A tyrosine lies on a strand of the target, a Cyanovirin-N domain-containing protein, offering its aromatic ring in a site that is otherwise rich in polar side chains. The binder set against this site is a nanobody.

Target sequence: MKTSFIALAMASVSFAAITPDMHQAGLARAPTGKGNVYWHTCGNCKCNASGSREGFTGDSGCMQIDGNIRALGLTRTGSKQTTCSVFTSNNCSGGVAQSVGVGSGTYACTALNQNSGSIRCYYNA

Starting nanobody: QLQLVESGGGLVQAGGSMRLSCAASRNITDYLVGWHRQAPGKQRELVAKIFYEIPVMADSVKGRFTISRDNTKNTVYLQMNSLKVEDTAVYYCAAGRTPDDWDYWGQGTQVTVSS

Folding the sequences together gives this model.
């Protein structure tokens, strides 16, 4: 025999942003940016991205990429630097083969200088 | 306020091509801009987005659609090639400052692909 349940229908909708907390006056100056990284099989970032990691704060963790990747696109929001270490291994082990980052702007596209198996990115000051 | 107006939709035969335009009311250089679509009875889905010069395409349209922008005209384009009947939908332009954060939406333009 049975007796199964239909689980909850839960559509929680967020509406809180309409009445910002006056306590938030101090937060108006806080950096709330994020880093984004995109990888491409072309030597520039104008072909469709083969993959991405968006919205990281701090350490992205290790990300495996295809050996066919020829360029990284990095963007950021907010004021903190976004950088990636590139590795020939597929698990971010060994020495850093290349470092890439956003220079003085909010966007950079950097060609990879050799076959690469993994990257690890940081959004930090 | 940022306003977005889509144009270029209509009826096209399968295998054909069509180009959609999203005109913005002001400079959008620092905005993420994307095309979403909603077919009858389906949820709205992201089709393509562009952040600076970086395009990201949904798997269902890779190789057939391309997205581009012309910041001097405050306009983003969706070039749709090799159209299929399943591409039939209302296409919406959206913009935001960060990925997945779509603050502004256009009214939509209908694309109908006939077999």
């Amino acid at each position: 025999m049975k007796t199964s349940f239909i689980a909850l229908a839960m559509a929680s909708v967020s509406f809180a942003a309409i009445t910002p907390d006056m306590h938030q006056a101090g937060l108006a100056r806080a950096p709330t940016g994020k880093g984004n990284v995109y990888w491409h099989t072309c030597g520039n970032c104008k072909c469709n991205a083969s993959g991405s990691r968006e919205g990281f704060t701090g350490d992205s963790g290790c990300m495996q990429i295809d050996g066919n990747i020829r360029a990284l696109g990095l963007t950021r929001t907010g004021s903190k630097q976004t950088t990636c270490s590139v590795f020939t291994s597929n698990n971010c082990s060994g020495g850093v083969a290349q470092s890439v980052g956003v220079g003085s702007g909010t966007y950079a596209c950097t060609a990879l200088n050799q076959n690469s198996g993994s990257i690890r990115c940081y959004y930090n000051a | 306020q940022l306003q977005l107006v889509e144009s270029g939709g209509g009826l096209v035969q399968a295998g054909g091509s069509m180009r959609l335009s999203c005109a913005a009311s002001r400079n959008i250089t620092d905005y993420l801009v994307g095309w979403h679509r909603q077919a009858p009875g389906k949820q709205r889905e992201l089709v393509a987005k562009i952040f600076y010069e970086i395009p990201v395409m949904a798997d269902s349209v890779k190789g057939r659609f391309t997205i581009s922008r012309d910041n001097t005209k405050n306009t983003v384009y969706l070039q749709m090639n090799s159209l299929k009947v399943e591409d039939t939908a209302v296409y919406y332009c959206a913009a935001g400052r960060t990925p997945d954060d779509w603050d502004y939406w256009g009214q939509g333009t209908q694309v109908t692909v006939s077999s």

All structures here are modelled, and every effect on binding is a prediction drawn from them, not a measurement. Numbering runs sequentially along each chain and follows no antibody scheme.

That tyrosine is target Tyr38, and the nanobody's CDR2 meets it with Ile54 and Val56, while CDR3 reaches target Asn36, Glu54 and Thr77. Each step edits the best design so far, called the template.

Let's talk about K49Y with P55H. The pair is predicted to hurt binding severely. In the template, binder Lys49 forms a salt bridge with target Glu54, and binder Pro55 rests on target Lys46 and Cys47. The variant cannot be placed reliably. Losing the charge pair is a plausible cause, though the bulkier histidine may contribute.

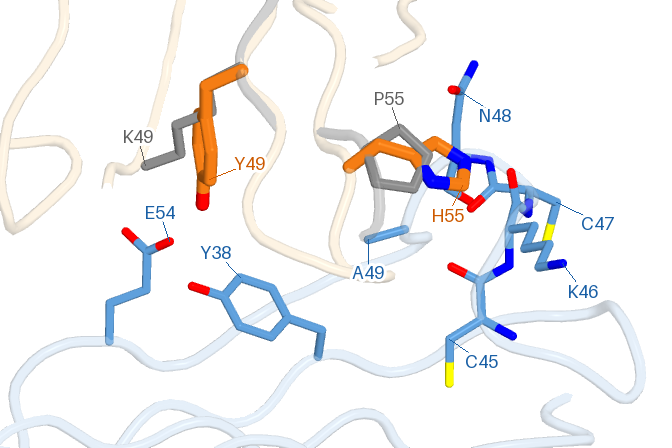
K49Y and P55H laid onto the template's pose near target Lys46, Cys47 and Glu54, with old side chains gray, new ones orange and target residues blue. Each close-up shows one of several predicted models, with close polar atoms joined by dashes; the discussion ignores those that don't recur across predictions.

The Y52N/I54Y variant brings no predicted gain or loss, so the template stays. Binder Asn52 gives up the tyrosine's contacts with target Thr75, Thr106 and Tyr107. In a different pose, binder Tyr54 leaves target Tyr38 and Gly73 and lies against Cys45, Lys46, Tyr107 and Cys109, which may compensate.

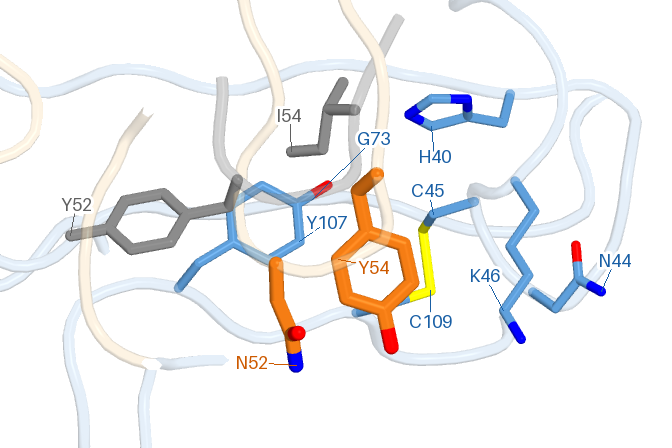
Y52N and I54Y with target Cys45, Lys46, Tyr107 and Cys109.

The P55T/T98L mutant is expected to bind about as the template does, and is not kept. Binder Thr55 retains the backbone hydrogen bond to target Ala49 and adds a bond to Asn48, while binder residue 98 moves from target Thr77 to Thr75. The shifted pose costs other contacts, including binder Glu53's salt bridge with target Lys46, so gains and losses may cancel.

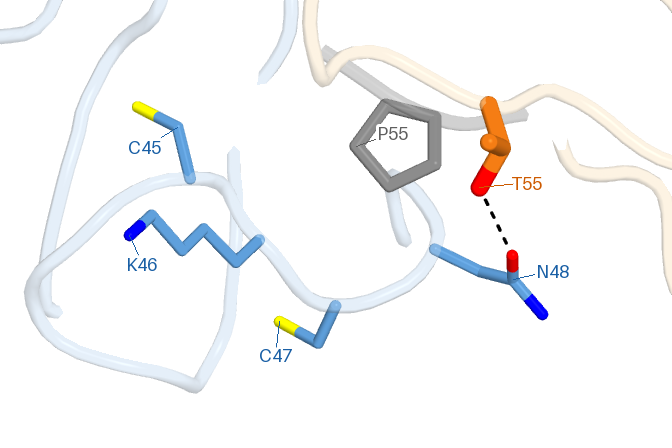
P55T beside target Lys46, Cys47 and Asn48.

If F51L and I54D are applied, predicted binding falls sharply. Binder Phe51 normally leans on target Thr75, and binder Ile54 nestles among target Tyr38, Gly73 and Tyr107. No dependable pose emerges. Burying a carboxylate between aromatic rings is probably costly, although this step cannot separate the edits.

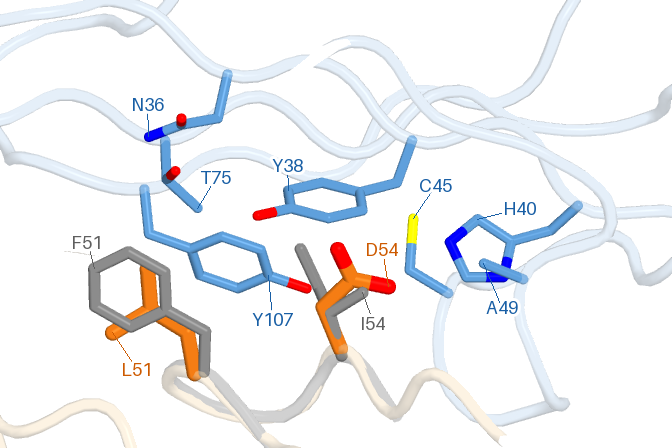
F51L and I54D laid onto the template's pose near target Tyr38, Thr75 and Tyr107.

Consider L32W with T98E. Together they help predicted binding greatly, and both enter the template. Binder Leu32 had no lasting contact, whereas Trp32 reaches target Tyr38. Binder Glu98 still lies on target Thr77 and now hydrogen-bonds to it. As the pose adjusts, binder Tyr52 loses its bond to target Thr106, but binder Asp100 no longer sits close to the like-charged target Glu54. Aromatic packing, the new bond and reduced repulsion could all contribute.

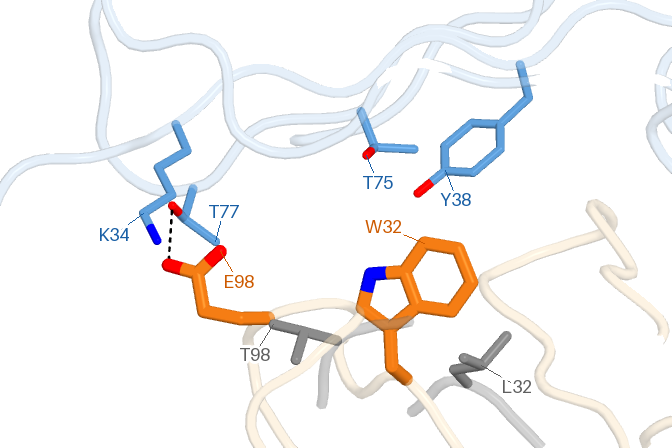
L32W and T98E with target Lys34, Tyr38, Thr75 and Thr77.

The E53Q/E98V variant is one to drop, with far weaker computed binding. In the template, binder Glu53 hydrogen-bonds to target Tyr107, and binder Glu98 to target Thr77. The edits remove both negative charges and leave no trustworthy pose, suggesting that at least one of these acids matters.

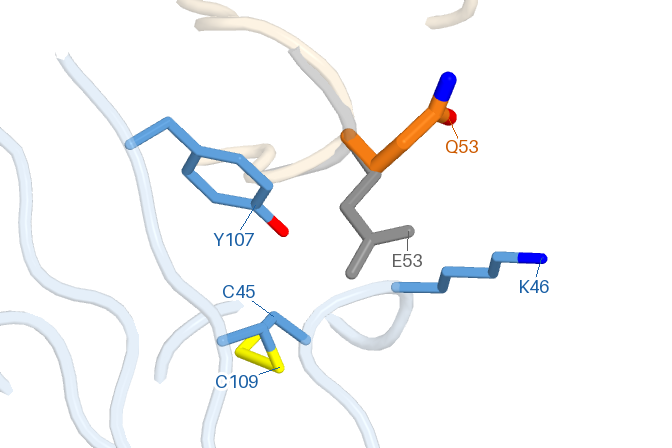
E53Q laid onto the template's pose near target Cys45, Lys46 and Tyr107.

The W32L/I54L mutant is predicted to bind far less tightly than the template. Binder Leu54 keeps isoleucine's partners and adds target Cys45, but binder Leu32 loses hold of target Tyr38, and the shifted pose breaks binder Glu53's bond to target Tyr107. The missing tryptophan looks the likelier cause, though leucine's different branching at 54 may also count.

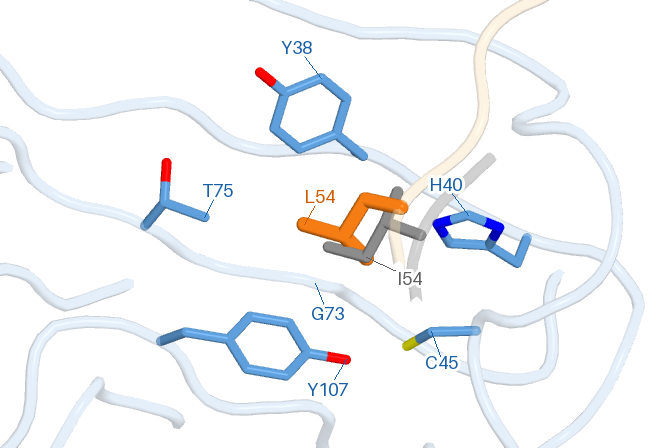
I54L among target Tyr38, Cys45, Gly73 and Tyr107.

If F51L and P55Q are applied, modelled binding goes down. Binder Leu51 still touches target Thr75 but lacks the ring's contact with Thr106. Binder Gln55 trades packing against target Lys46 and Cys47 for a hydrogen bond to the Lys46 backbone and contact with Asn48. These additions apparently do not repay the lost packing.

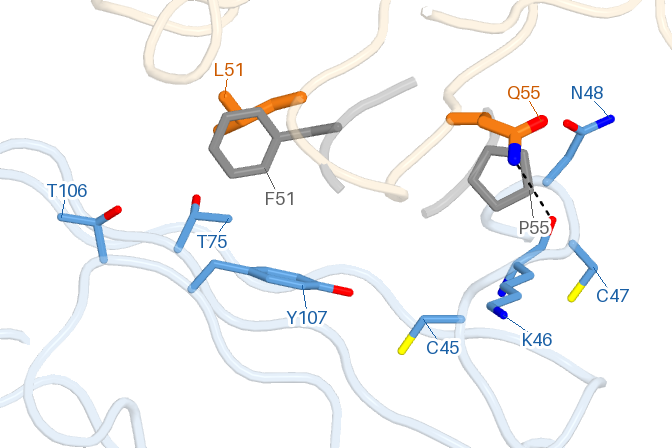
F51L and P55Q with target Lys46, Cys47, Asn48, Thr75 and Thr106.

Let's look at Y52F with E53W. They are predicted to hurt binding badly. Both template residues contact target Tyr107, and binder Glu53 also lies along target Cys45 and Lys46. The variant finds no reliable placement. Swapping an acid for a large indole beside a lysine seems more disruptive than removing a hydroxyl, but neither edit is tested alone.

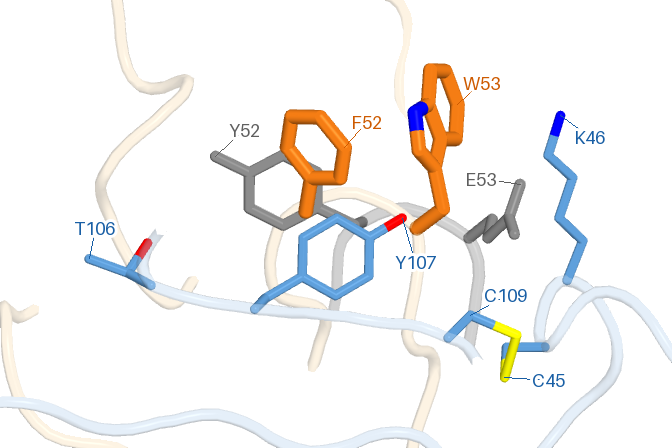
Y52F and E53W laid onto the template's pose near target Lys46, Thr106 and Tyr107.

The P55V/P99S variant is discarded, as it is computed to bind much worse. Binder Val55 keeps the backbone bond to target Ala49 but slips from Lys46 and Cys47 to Asn48. Binder Ser99 only grazes target Asn36, Tyr38 and Glu54, where proline sat against Asn36 and Glu54. A new salt bridge from binder Asp100 to target Lys34 in the shifted pose appears insufficient to compensate.

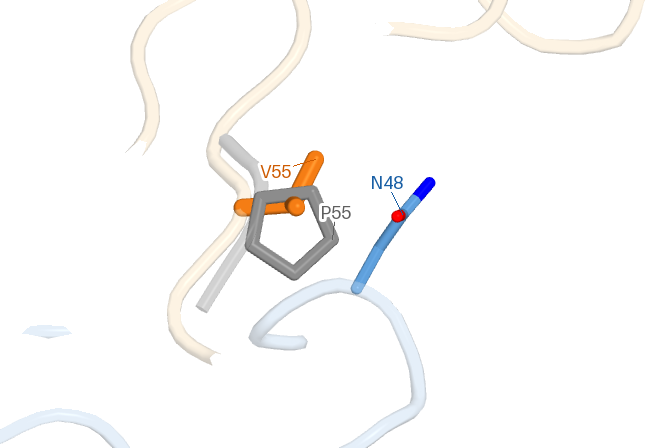
P55V beside target Asn48, with the old binder laid onto the new pose.

The E53D/I54V mutant is expected to bind far more weakly than the template. Each edit shortens a side chain by a carbon, at neighbouring positions that both contact target Tyr107. With no convincing pose for the variant, the contacts cannot say which shortening is responsible.

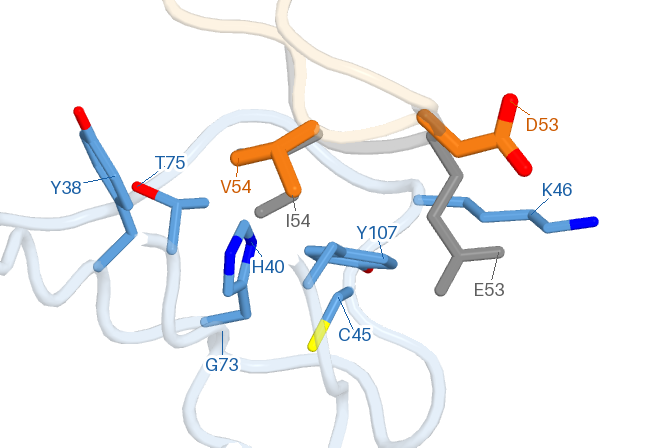
E53D and I54V with target Tyr38, Lys46, Gly73 and Tyr107.

If E53Y and E98L are applied, predicted binding drops steeply. The binder again loses the carboxylates that bond to target Tyr107 and Thr77, and again its placement is uncertain. A similar result with different replacements strengthens the inference that an acid is useful at one or both positions.

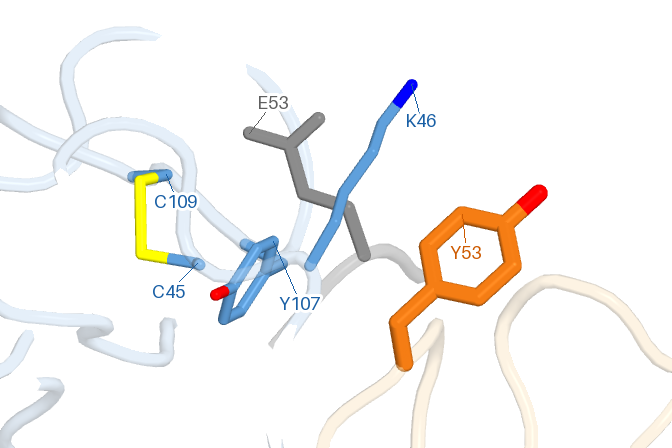
E53Y near target Cys45, Lys46 and Tyr107.

Let's talk about Y52H with I54V. The pair does great harm to modelled binding. The pose shifts, with binder His52 staying on target Tyr107 and gaining a hydrogen bond to Thr106. Binder Val54 still touches target Tyr38 and Tyr107 but no longer reaches Gly73. Both valine variants at 54 fare poorly, suggesting that it underfills this space.

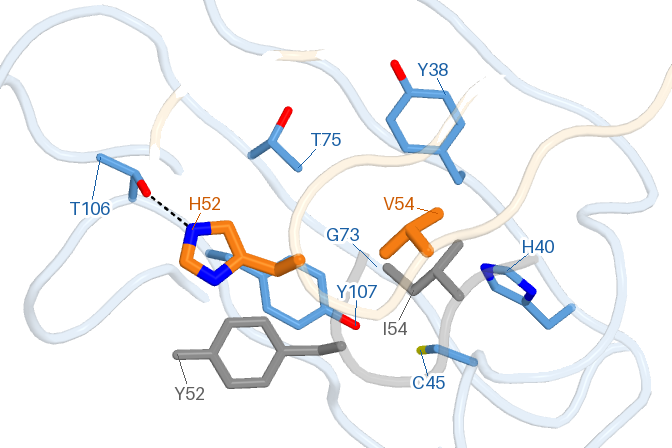
Y52H and I54V with target Tyr38, Gly73, Thr106 and Tyr107.

The P55M/D100S variant is a keeper, predicted to bind better, and becomes the template. Binder Met55 preserves proline's packing against target Lys46 and Cys47, along with the backbone bond to Ala49. Binder Ser100 hydrogen-bonds to target Glu54, where aspartate had no stable partner. A neutral hydroxyl plausibly suits that acidic neighbour better, though methionine may share the credit.

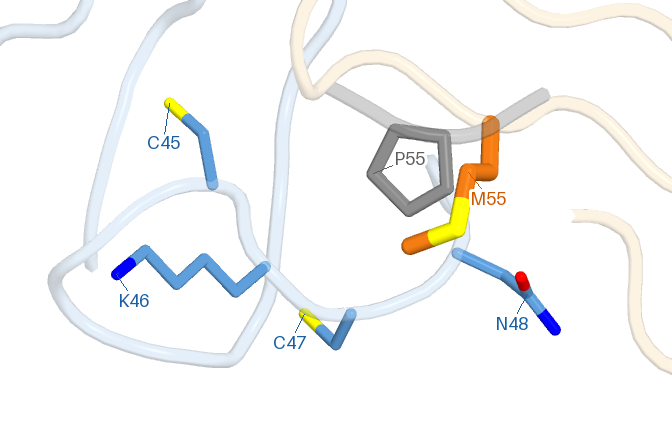
P55M beside target Cys45, Lys46, Cys47 and Asn48.

The P99L/S100F mutant is expected to bind much less tightly than the template. It gives up the proline resting on target Asn36 and Glu54 and the serine bonded to that glutamate, and no clear pose results. Bulky hydrophobic residues probably fit this polar patch poorly, and removing proline may also loosen CDR3.

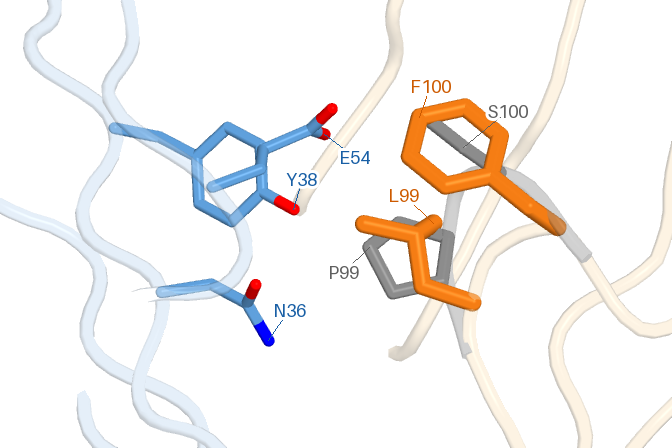
P99L and S100F with target Asn36, Tyr38 and Glu54.

If W32M and S100K are applied, computed binding goes far down. Binder Met32 merely brushes target Tyr38, and binder Lys100 hardly reaches target Glu54 despite its opposite charge. The pose moves and picks up hydrogen bonds elsewhere, including from binder Tyr52 to target Thr106. Once more, a large loss accompanies removal of the tryptophan, pointing to the value of its broad ring.

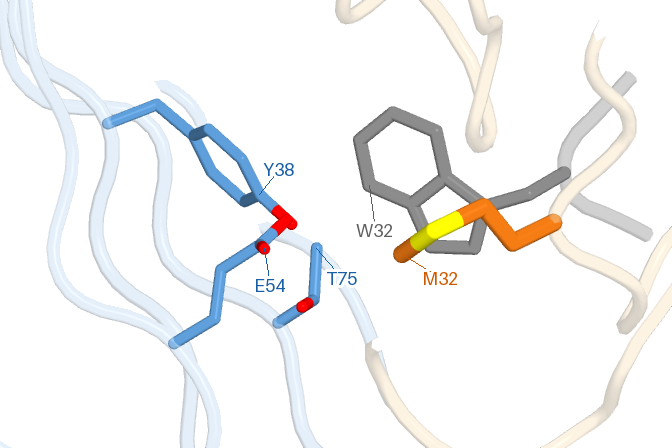
W32M near target Tyr38, Glu54 and Thr75.

Consider E53D with E98D. They help predicted binding, and both are carried forward. Binder Asp53 keeps the bond to target Tyr107 and the contact with Lys46, and also touches Cys45. Binder Glu98 only rested on target Thr77 in this template, whereas Asp98 hydrogen-bonds to it and forms a salt bridge with target Lys34. These gains may outweigh the loss of binder Ser100's bond to target Glu54. Since E53D is accommodated here, its earlier poor showing may reflect I54V or the different template.

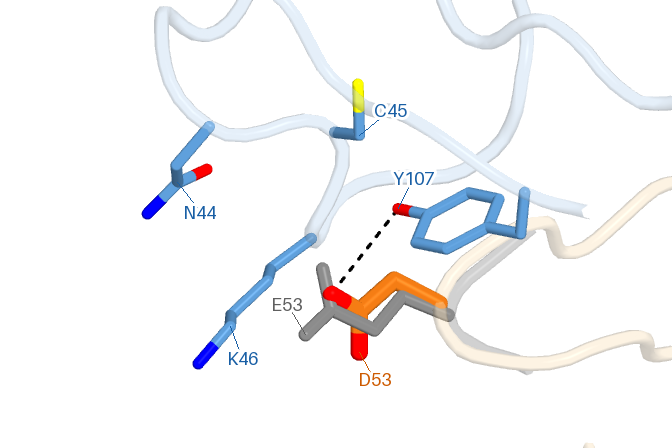
E53D with target Asn44, Cys45, Lys46 and Tyr107.

The F51D/D53A variant is dropped, with far worse predicted binding. Binder Asp51 loses the ring's contacts with target Thr75 and Thr106, while binder Ala53 touches target Lys46 but cannot bond to Tyr107. The altered pose also breaks binder Asp98's bond to target Thr77. An acid seems useful only where it has a suitable partner.

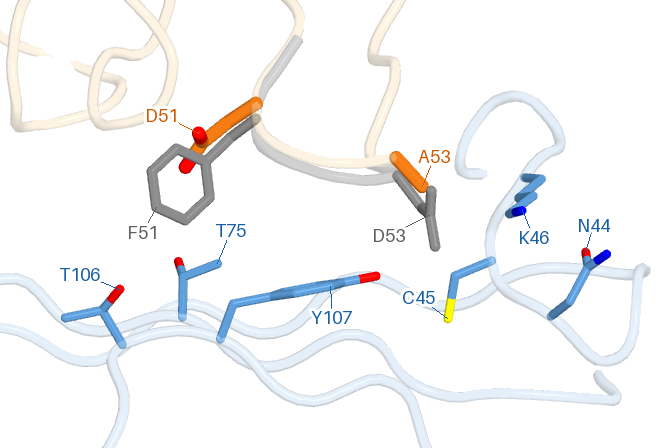
F51D and D53A with target Lys46, Thr75, Thr106 and Tyr107.

The best design overall carries L32W, E53D, P55M, T98D and D100S relative to the start. It is predicted to bind far better than the starting nanobody, and its interface is modelled with confidence.

Final nanobody: QLQLVESGGGLVQAGGSMRLSCAASRNITDYWVGWHRQAPGKQRELVAKIFYDIMVMADSVKGRFTISRDNTKNTVYLQMNSLKVEDTAVYYCAAGRDPSDWDYWGQGTQVTVSS

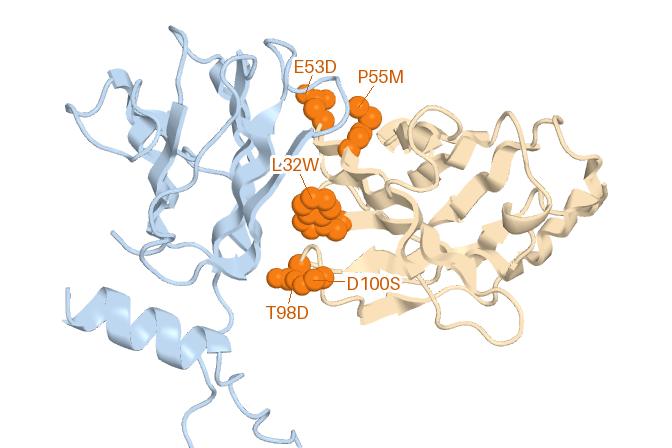
The whole final complex, with the target pale blue, the binder pale orange and side chains that differ from the start as orange spheres.

For this target, the predictions favor a hydrophobic centre flanked by well-placed charges, although paired edits leave individual contributions uncertain. At the centre, binder Trp32, Ile54 and Val56 cover target Tyr38, with the isoleucine also reaching target Gly73 and Tyr107. Binder Phe51 lays a ring on target Thr75 and Thr106, and binder Tyr52 does so on target Tyr107. At binder position 55, methionine or proline packs against target Lys46 and Cys47 while the backbone bonds to Ala49, and binder Met57 rests on target Asn48.

Around that centre, the models favor acids at binder positions 53 and 98, best as a pair of aspartates, the former facing target Lys46 and Tyr107 and the latter target Lys34 and Thr77. Near target Glu54, they favor binder Lys49, Pro99 and a small neutral residue such as serine at 100. The changes to avoid in the binder are replacing Trp32 with a smaller side chain, shrinking or charging Ile54, removing the ring at 51, neutralizing both acids, and putting bulky hydrophobic residues at 99 and 100.